Designing a minibinder for a Brassica MATH domain-containing protein

The target is a MATH domain-containing protein from Brassica, possibly a single domain of it.

Target sequence: MKHLHRHEKEVINGFILDPSQTTIAKWIFTHYPETAVHVQSQDLALRTKDMNVLLHIFETLSYKKSCDISEAQLRYVSDNLSYLKRAGFKVEWLRAKFDDVSLNACEARIVKLKEEVKKQEQMVSYLKDMLKYEEAKLKKL

Starting binder: GPVEQLESIHKKLFDILWFSGDKDEARAVRKEFNDFLKNVDVSGVSDADKQRMKDLIAQIRMLIGNLLN

The predicted pose of the binder on its target:
């Protein structure tokens, strides 16, 4: 008799999930029960691949700070949300969270840029004072 | 036990992030988490449960960072 590890995957609602994903998937199915009801494919492998994309997006939006999400990652999430919709997933709730995260990321970049502009303006002001001082010295010659 | 306490904290933060967004509630849960870390005793905790605790602690820190930063 083979001894199997606790790493055994489970089939939940027509998706093959790792034990690590089961809690998150059940949370999604509880709070957004329409998410996977109309998924077009009946191929277990394809359904699972697409659900893994959804779970990856969900984890990214949950665990990454808005200021840490790159423009490339935002594009990746947006493109895959469009793909999941075409595959029959109802992901408007996930798109709404993505839109909030995208706005917050933009706002964080604006704050950071304003701070950098202020630092550069202070440096310019300092350099202008130093220039004026040296010009005054030269005029006394 | 300590795993169940961390699971409770993790769920509270997860629900706040996706539903309420209430930062005062998140700060209260952050205090709960910090108090847990200050007082936790792992001497009777299995190696498997210690690993689960490490994973939960990392996830809780990420959720707190997302909610409050």
């Amino acid at each position: 008799m083979k001894h199997l590890h606790r790493h055994e995957k489970e089939v939940i609602n027509g998706f093959i999930l790792d034990p690590s994903q089961t809690t998150i998937a059940k949370w999604i199915f509880t709070h957004y029960p329409e998410t996977a009801v109309h998924v077009q494919s009946q191929d277990l492998a394809l359904r699972t691949k697409d659900m893994n994309v959804l779970l990856h997006i969900f984890e990214t939006l949950s665990y990454k700070k808005s200021c840490d999400i790159s423009e490339a990652q935002l594009r990746y999430v947006s493109d895959n949300l469009s793909y999941l919709k075409r595959a029959g997933f109802k992901v408007e709730w996930l798109r709404a969270k993505f839109d909030d995260v995208s706005l917050n990321a933009c706002e964080a970049r604006i704050v950071k840029l304003k701070e950098e502009v202020k630092k550069q303006e202070q440096m310019v002001s300092y350099l202008k004072d130093m220039l004026k001082y040296e010009e005054a010295k030269l005029k006394k010659l | 036990g300590p795993v169940e306490q961390l699971e409770s904290i993790h769920k509270k933060l997860f629900d706040i992030l996706w539903f309420s967004g209430d930062k005062d509630e998140a700060r209260a849960v952050r205090k709960e988490f910090n108090d847990f870390l200050k007082n936790v005793d792992v001497s009777g905790v299995s190696d498997a449960d210690k690993q689960r605790m490490k994973d939960l602690i990392a996830q809780i820190r990420m959720l707190i960072g997302n909610l409050l930063n």

Structures and outcomes alike are computed rather than measured, with each change's effect inferred from the predicted interface.

Q: The starting binder is the first baseline. What does Lys11→Phe, in its first helix, do?

A: The calculation strongly favors it, and it becomes the baseline. Lys11 has no steady target contact, whereas Phe11 rests against the target's Thr23, Lys26 and Trp27. The ring probably covers nonpolar surface that the flexible, charged lysine leaves open.

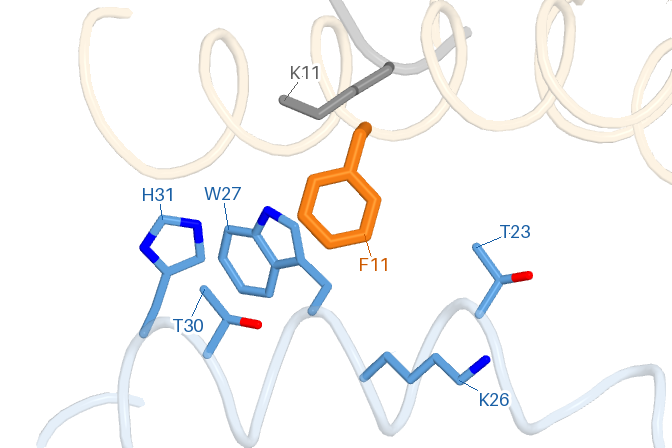
Lys11→Phe, with the old side chain gray, the new one orange and target residues, including Thr23, Lys26 and Trp27, blue. Here and below, any dashes link polar atoms that lie close in one sampled model; a bond that most other predictions lack is treated as absent in the text.

Q: How does Phe19→Val, farther along that helix, fare?

A: It is predicted to be very harmful, so Phe19 stays. The ring lies against the target's Trp27, His31 and Tyr32. The variant cannot be placed reliably on the target, so its contacts are unknown, but valine may be too short to cover this aromatic patch.

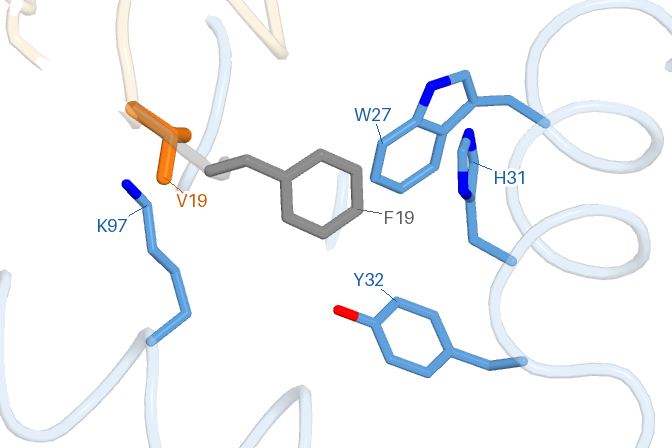
Phe19→Val, laid onto the baseline's pose, with target Trp27, His31 and Tyr32.

Q: What about the neighboring change Trp18→Phe?

A: The calculation is indifferent, and Trp18 stays. Phenylalanine still meets the target's Trp27, Phe58, Trp93 and Lys97, but loses Leu94 and the hydrogen bond to Ser62. A smaller ring appears sufficient, though contacts gained elsewhere may compensate.

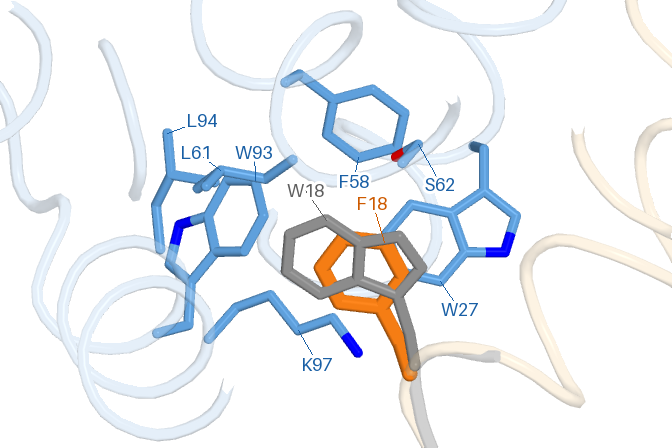
Trp18→Phe among target Trp27, Phe58, Ser62 and Trp93.

Q: What follows from Leu17→Ser, also in the first helix?

A: It is predicted to be harmless, without any gain, and is not kept. Contact with target Ser62 disappears, while the hydrogen bond to target Lys97 survives. That bond uses the binder's backbone, which may explain the tolerance.

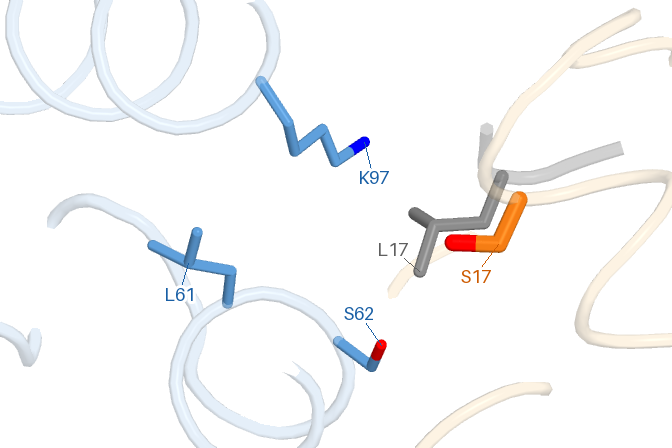
Leu17→Ser near target Leu61, Ser62 and Lys97.

Q: And Leu17→Val?

A: This change is favored and joins the baseline. Like serine, valine keeps the backbone bond to target Lys97 and loses target Ser62, so its own contacts do not explain the gain. Its branched shape may adjust how the helix sits, since binder Trp18 now reaches target Leu61.

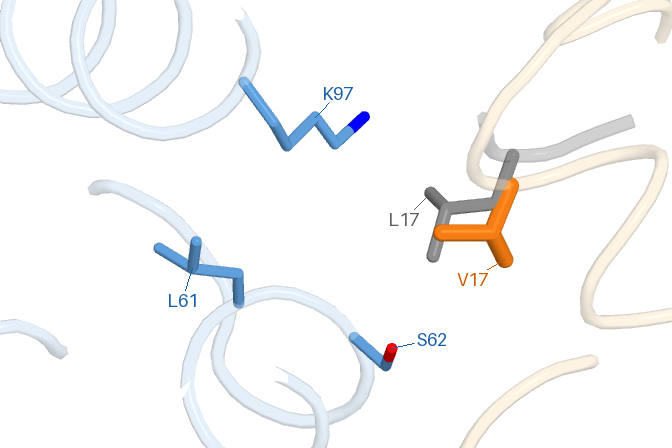
Leu17→Val near target Leu61, Ser62 and Lys97.

Q: With Val17 in place, what does Phe11→Ser do?

A: The calculation strongly disfavors it, and Phe11 remains. In this baseline the ring covers the target's Lys26, Trp27 and Thr30, while serine only grazes Trp27. Binder Asp15 also loses its hydrogen bond to target His31. Position 11 seems to need nonpolar bulk.

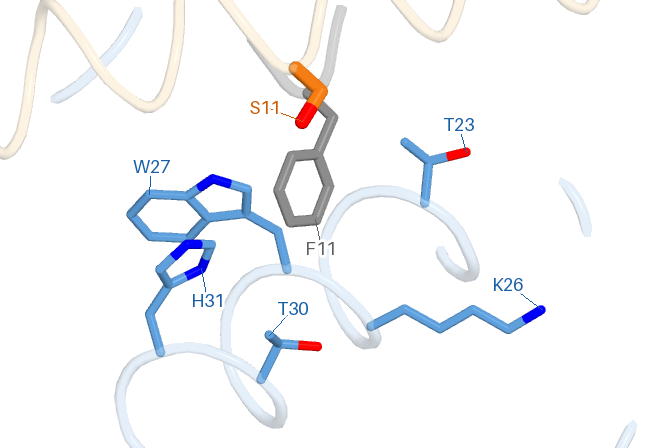
Phe11→Ser beside target Lys26, Trp27 and Thr30.

Q: In the binder's third helix, what is the effect of Ala48→Glu?

A: The predicted effect is neutral, so Ala48 stays. Alanine makes no consistent target contact and glutamate merely brushes target His7, suggesting that this position lies outside the main interface.

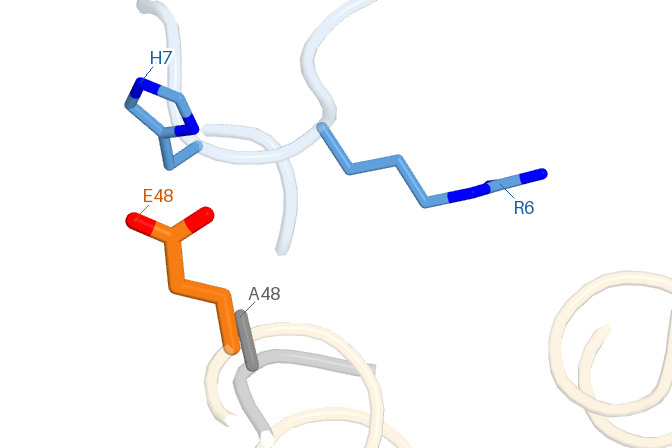
Ala48→Glu with target Arg6 and His7.

Q: How does Gln59→Met, in the same helix, compare with the baseline?

A: It is neither favored nor disfavored, and is set aside. Both side chains lean on target Tyr63, but only glutamine hydrogen-bonds to it. That bond appears dispensable while the ring stays covered.

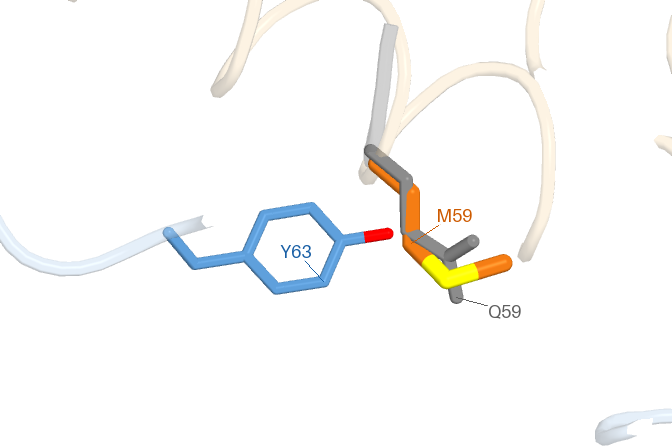
Gln59→Met beside target Tyr63.

Q: Back in the first helix, what happens with Trp18→Ser?

A: The change is predicted to be very harmful and is dropped. Tryptophan sits among the target's Trp27, Phe58, Leu61, Trp93, Leu94 and Lys97 and hydrogen-bonds to Ser62. Serine retains only Trp27, and binder Val17 loses its backbone bond to target Lys97. Since phenylalanine is tolerated here, the likely cause is an emptied hydrophobic pocket.

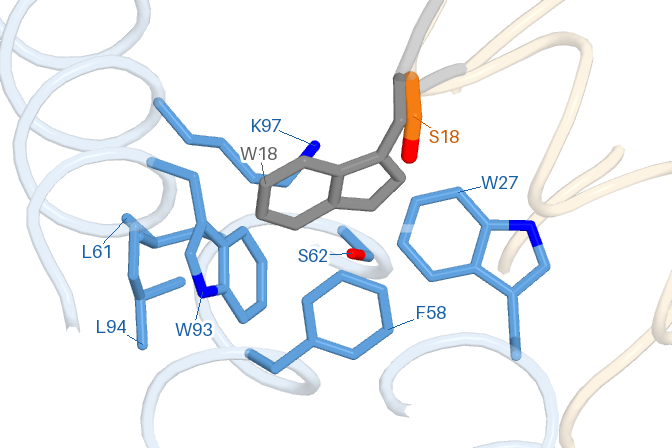
Trp18→Ser among target Trp27, Phe58, Trp93 and Leu94.

Q: One trial pairs His10→Met with Phe14→Leu, a helical turn apart. What results?

A: The pair is predicted to be helpful, and both enter the baseline. Met10 keeps histidine's contact with target Thr23 but lacks its hydrogen bond to Tyr63. Leu14 retains the target's Trp27 and Phe58 while giving up Ile24, Ser62 and Tyr63. Meanwhile binder Glu7 gains a hydrogen bond to target Thr23, and binder Arg52 settles against target Pro19. Removing the rings may let the helices seat differently, but neither change can be credited alone.

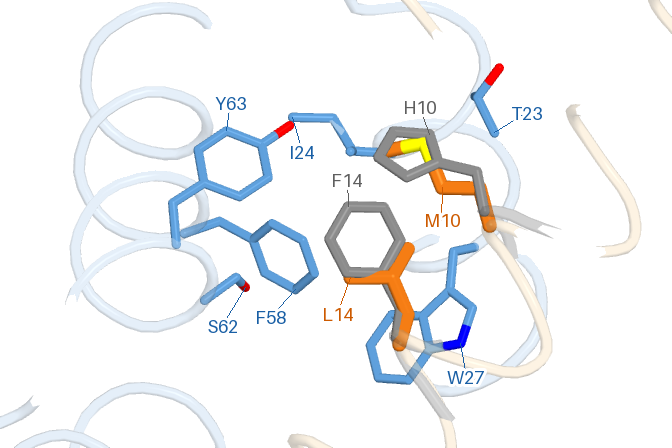
His10→Met and Phe14→Leu with target Thr23, Trp27, Phe58 and Tyr63.

Q: From there, what does Leu14→Met do?

A: The calculation shows no preference, so Leu14 stays. Methionine keeps the target's Trp27 and Phe58 and adds Thr23 and Ile24. Either nonpolar chain seems adequate, and the wider reach brings no evident benefit.

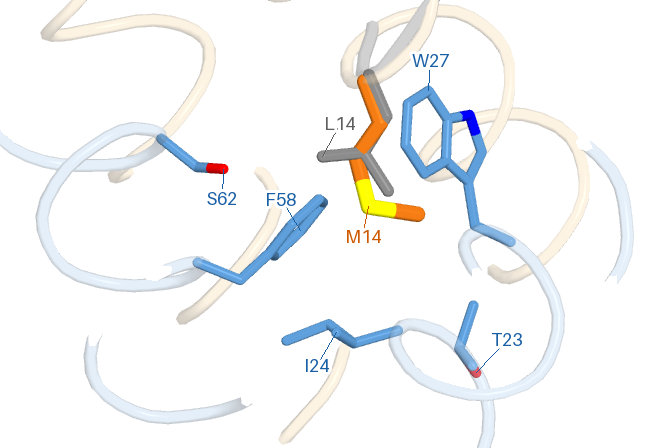
Leu14→Met with target Thr23, Ile24, Trp27 and Phe58.

Q: How do Arg52→Met and Asn66→Ser, both in the third helix, fare together?

A: They are predicted to be harmless but no better, and are not carried forward. Arginine hydrogen-bonds to the target's Thr22, Thr23 and Pro19 backbone, residues that methionine hardly reaches. Ser66 keeps the bond to target Ser62's backbone and the contact with Tyr63, losing Lys64 and Lys65. The lost interactions may matter little, or a regained bond from binder Gln59 to target Tyr63 may offset them.

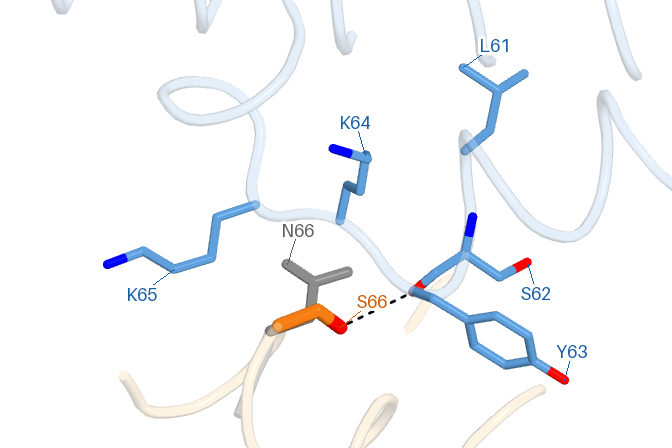
Asn66→Ser beside target Ser62, Tyr63, Lys64 and Lys65.

Q: What does the calculation make of Phe11→Leu?

A: It treats the two about equally, and Phe11 stays. Leucine holds on to the target's Thr23 and Trp27 but not Lys26. Set beside lysine and serine, this suggests that position 11 needs a sizable hydrophobic group, though not necessarily a ring.

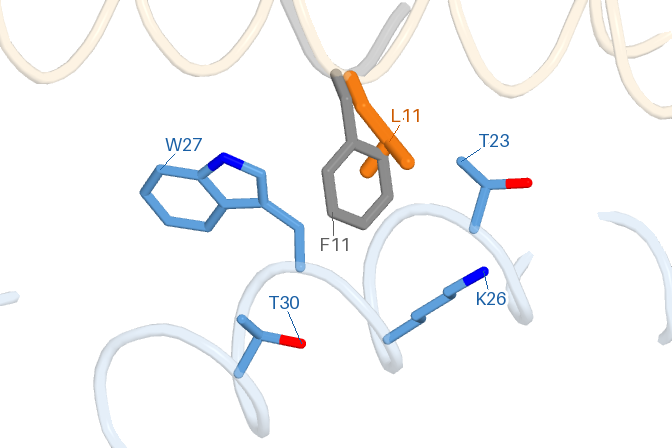
Phe11→Leu beside target Thr23, Lys26 and Trp27.

Q: What comes of combining Glu7→Asn and Met10→Trp in the first helix?

A: The combination is disfavored, leaving the baseline as it is. Glu7 hydrogen-bonds to target Thr23 and forms a salt bridge with target Lys26, whereas asparagine only skims Thr23. Trp10 keeps target Thr23 and adds Ile24 and a hydrogen bond to Tyr63, but binder Arg52 and Asp55 lose contacts around target Pro19, Ser20 and Thr22. The bulky ring may displace the third helix, though this trial does not separate the changes.

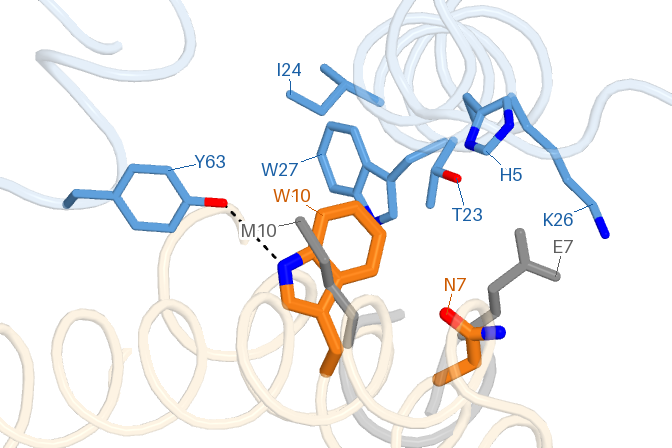
Glu7→Asn and Met10→Trp with target Thr23, Ile24, Lys26 and Tyr63.

Q: What if Trp18→Phe comes with Met62→Lys, in the third helix?

A: Together they are predicted to be neutral, and neither is adopted. Phe18 again occupies the pocket without reaching the target's Leu94 or bonding to Ser62. Lys62 lies along target Tyr63 as methionine does, probably using the nonpolar stretch of its side chain.

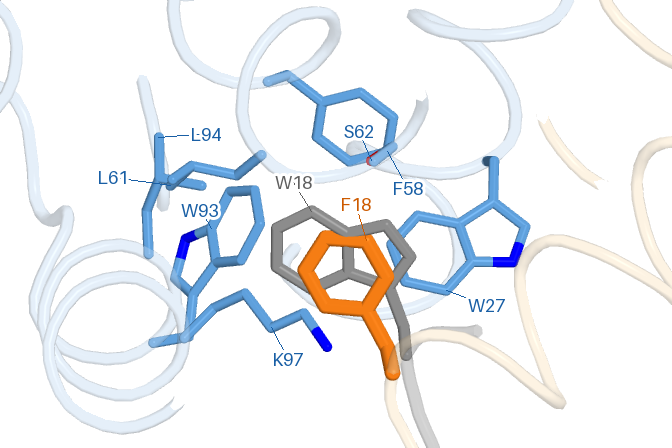
Trp18→Phe among target Trp27, Phe58, Trp93 and Lys97.

Q: How does Glu7→Gln fare by itself?

A: It is predicted to be harmless, with no advantage, so Glu7 stays. Glutamine loses the salt bridge to target Lys26 and the hydrogen bond to target Thr23, which it scarcely touches. Competition from water may leave those polar links worth little.

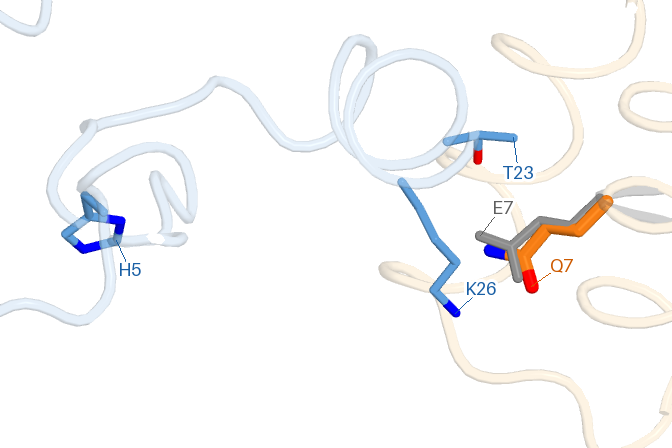
Glu7→Gln near target His5, Thr23 and Lys26.

Q: Near the end of the third helix, what does Asn66→Arg do?

A: The calculation leans neither way, and Asn66 remains. Arginine preserves asparagine's contacts from target Ser62 to Lys65 and adds a hydrogen bond to the Lys64 backbone. It also brings positive charge close to target Lys97, which may cancel any benefit.

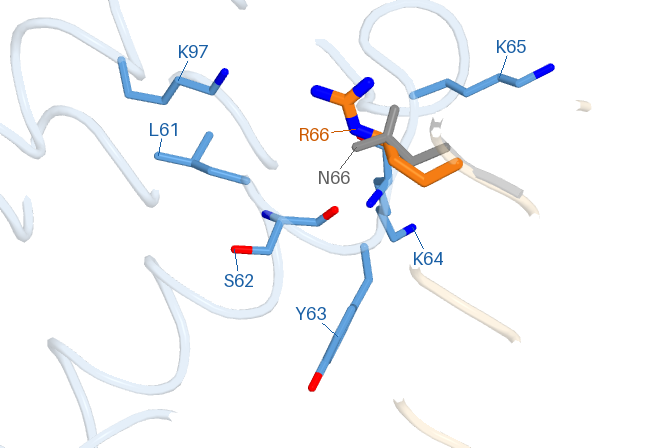
Asn66→Arg with target Ser62, Tyr63, Lys64, Lys65 and Lys97.

Q: What is the effect of reversing a charge with Glu7→Lys?

A: The reversal is neither favored nor disfavored, and is not kept. Lysine makes only glancing contact with target Thr23 and cannot pair with target Lys26. As with glutamine, the salt bridge looks optional, which hints that Trp10 contributes to the earlier paired setback.

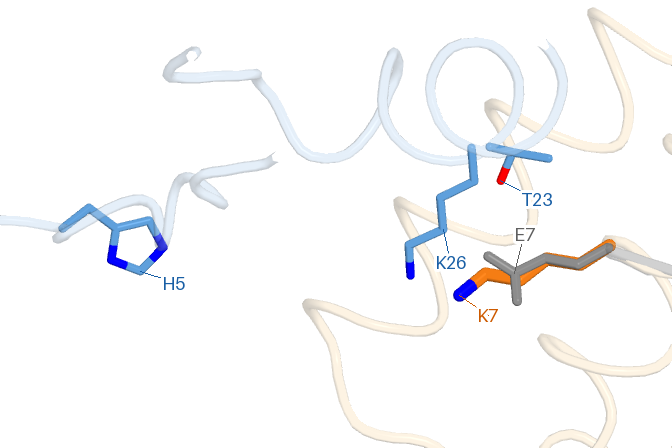
Glu7→Lys near target His5, Thr23 and Lys26.

The best design overall carries His10→Met, Lys11→Phe, Phe14→Leu and Leu17→Val. The calculation strongly favors it over the start, and its interface is predicted with confidence.

Final binder: GPVEQLESIMFKLLDIVWFSGDKDEARAVRKEFNDFLKNVDVSGVSDADKQRMKDLIAQIRMLIGNLLN

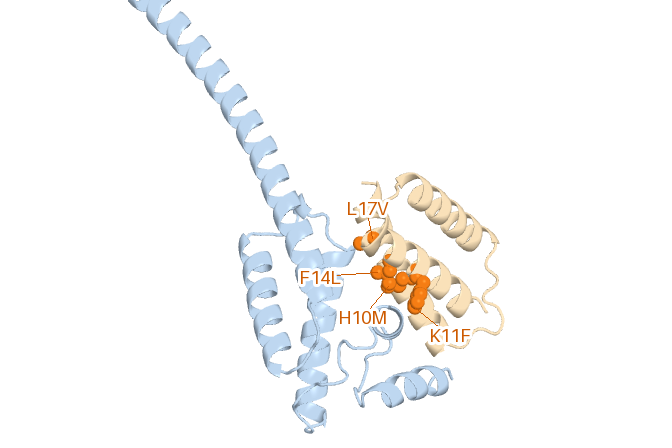
The final complex, with the target pale blue, the binder pale orange and side chains that differ from the start as orange spheres.

Against this target, the predictions favor a hydrophobic face on the binder's first helix, gathered around target Trp27. Binder position 11 wants nonpolar bulk, either phenylalanine or leucine. Position 18 wants tryptophan or phenylalanine in the pocket lined by target Phe58 and Trp93, and position 19 favors phenylalanine against target Trp27 and His31. Valine is preferred at 17, as is methionine at 10 combined with leucine or methionine at 14.

The binder's third helix covers target Tyr63 through positions 59, 62, 63 and 66. The changes tried on that helix are tolerated, as is losing Glu7's polar links, so these individual hydrogen bonds seem to count for less than hydrophobic fit. The predictions argue against serine at 11 or 18, valine at 19, a return to lysine at 11, and tryptophan at 10 together with asparagine at 7.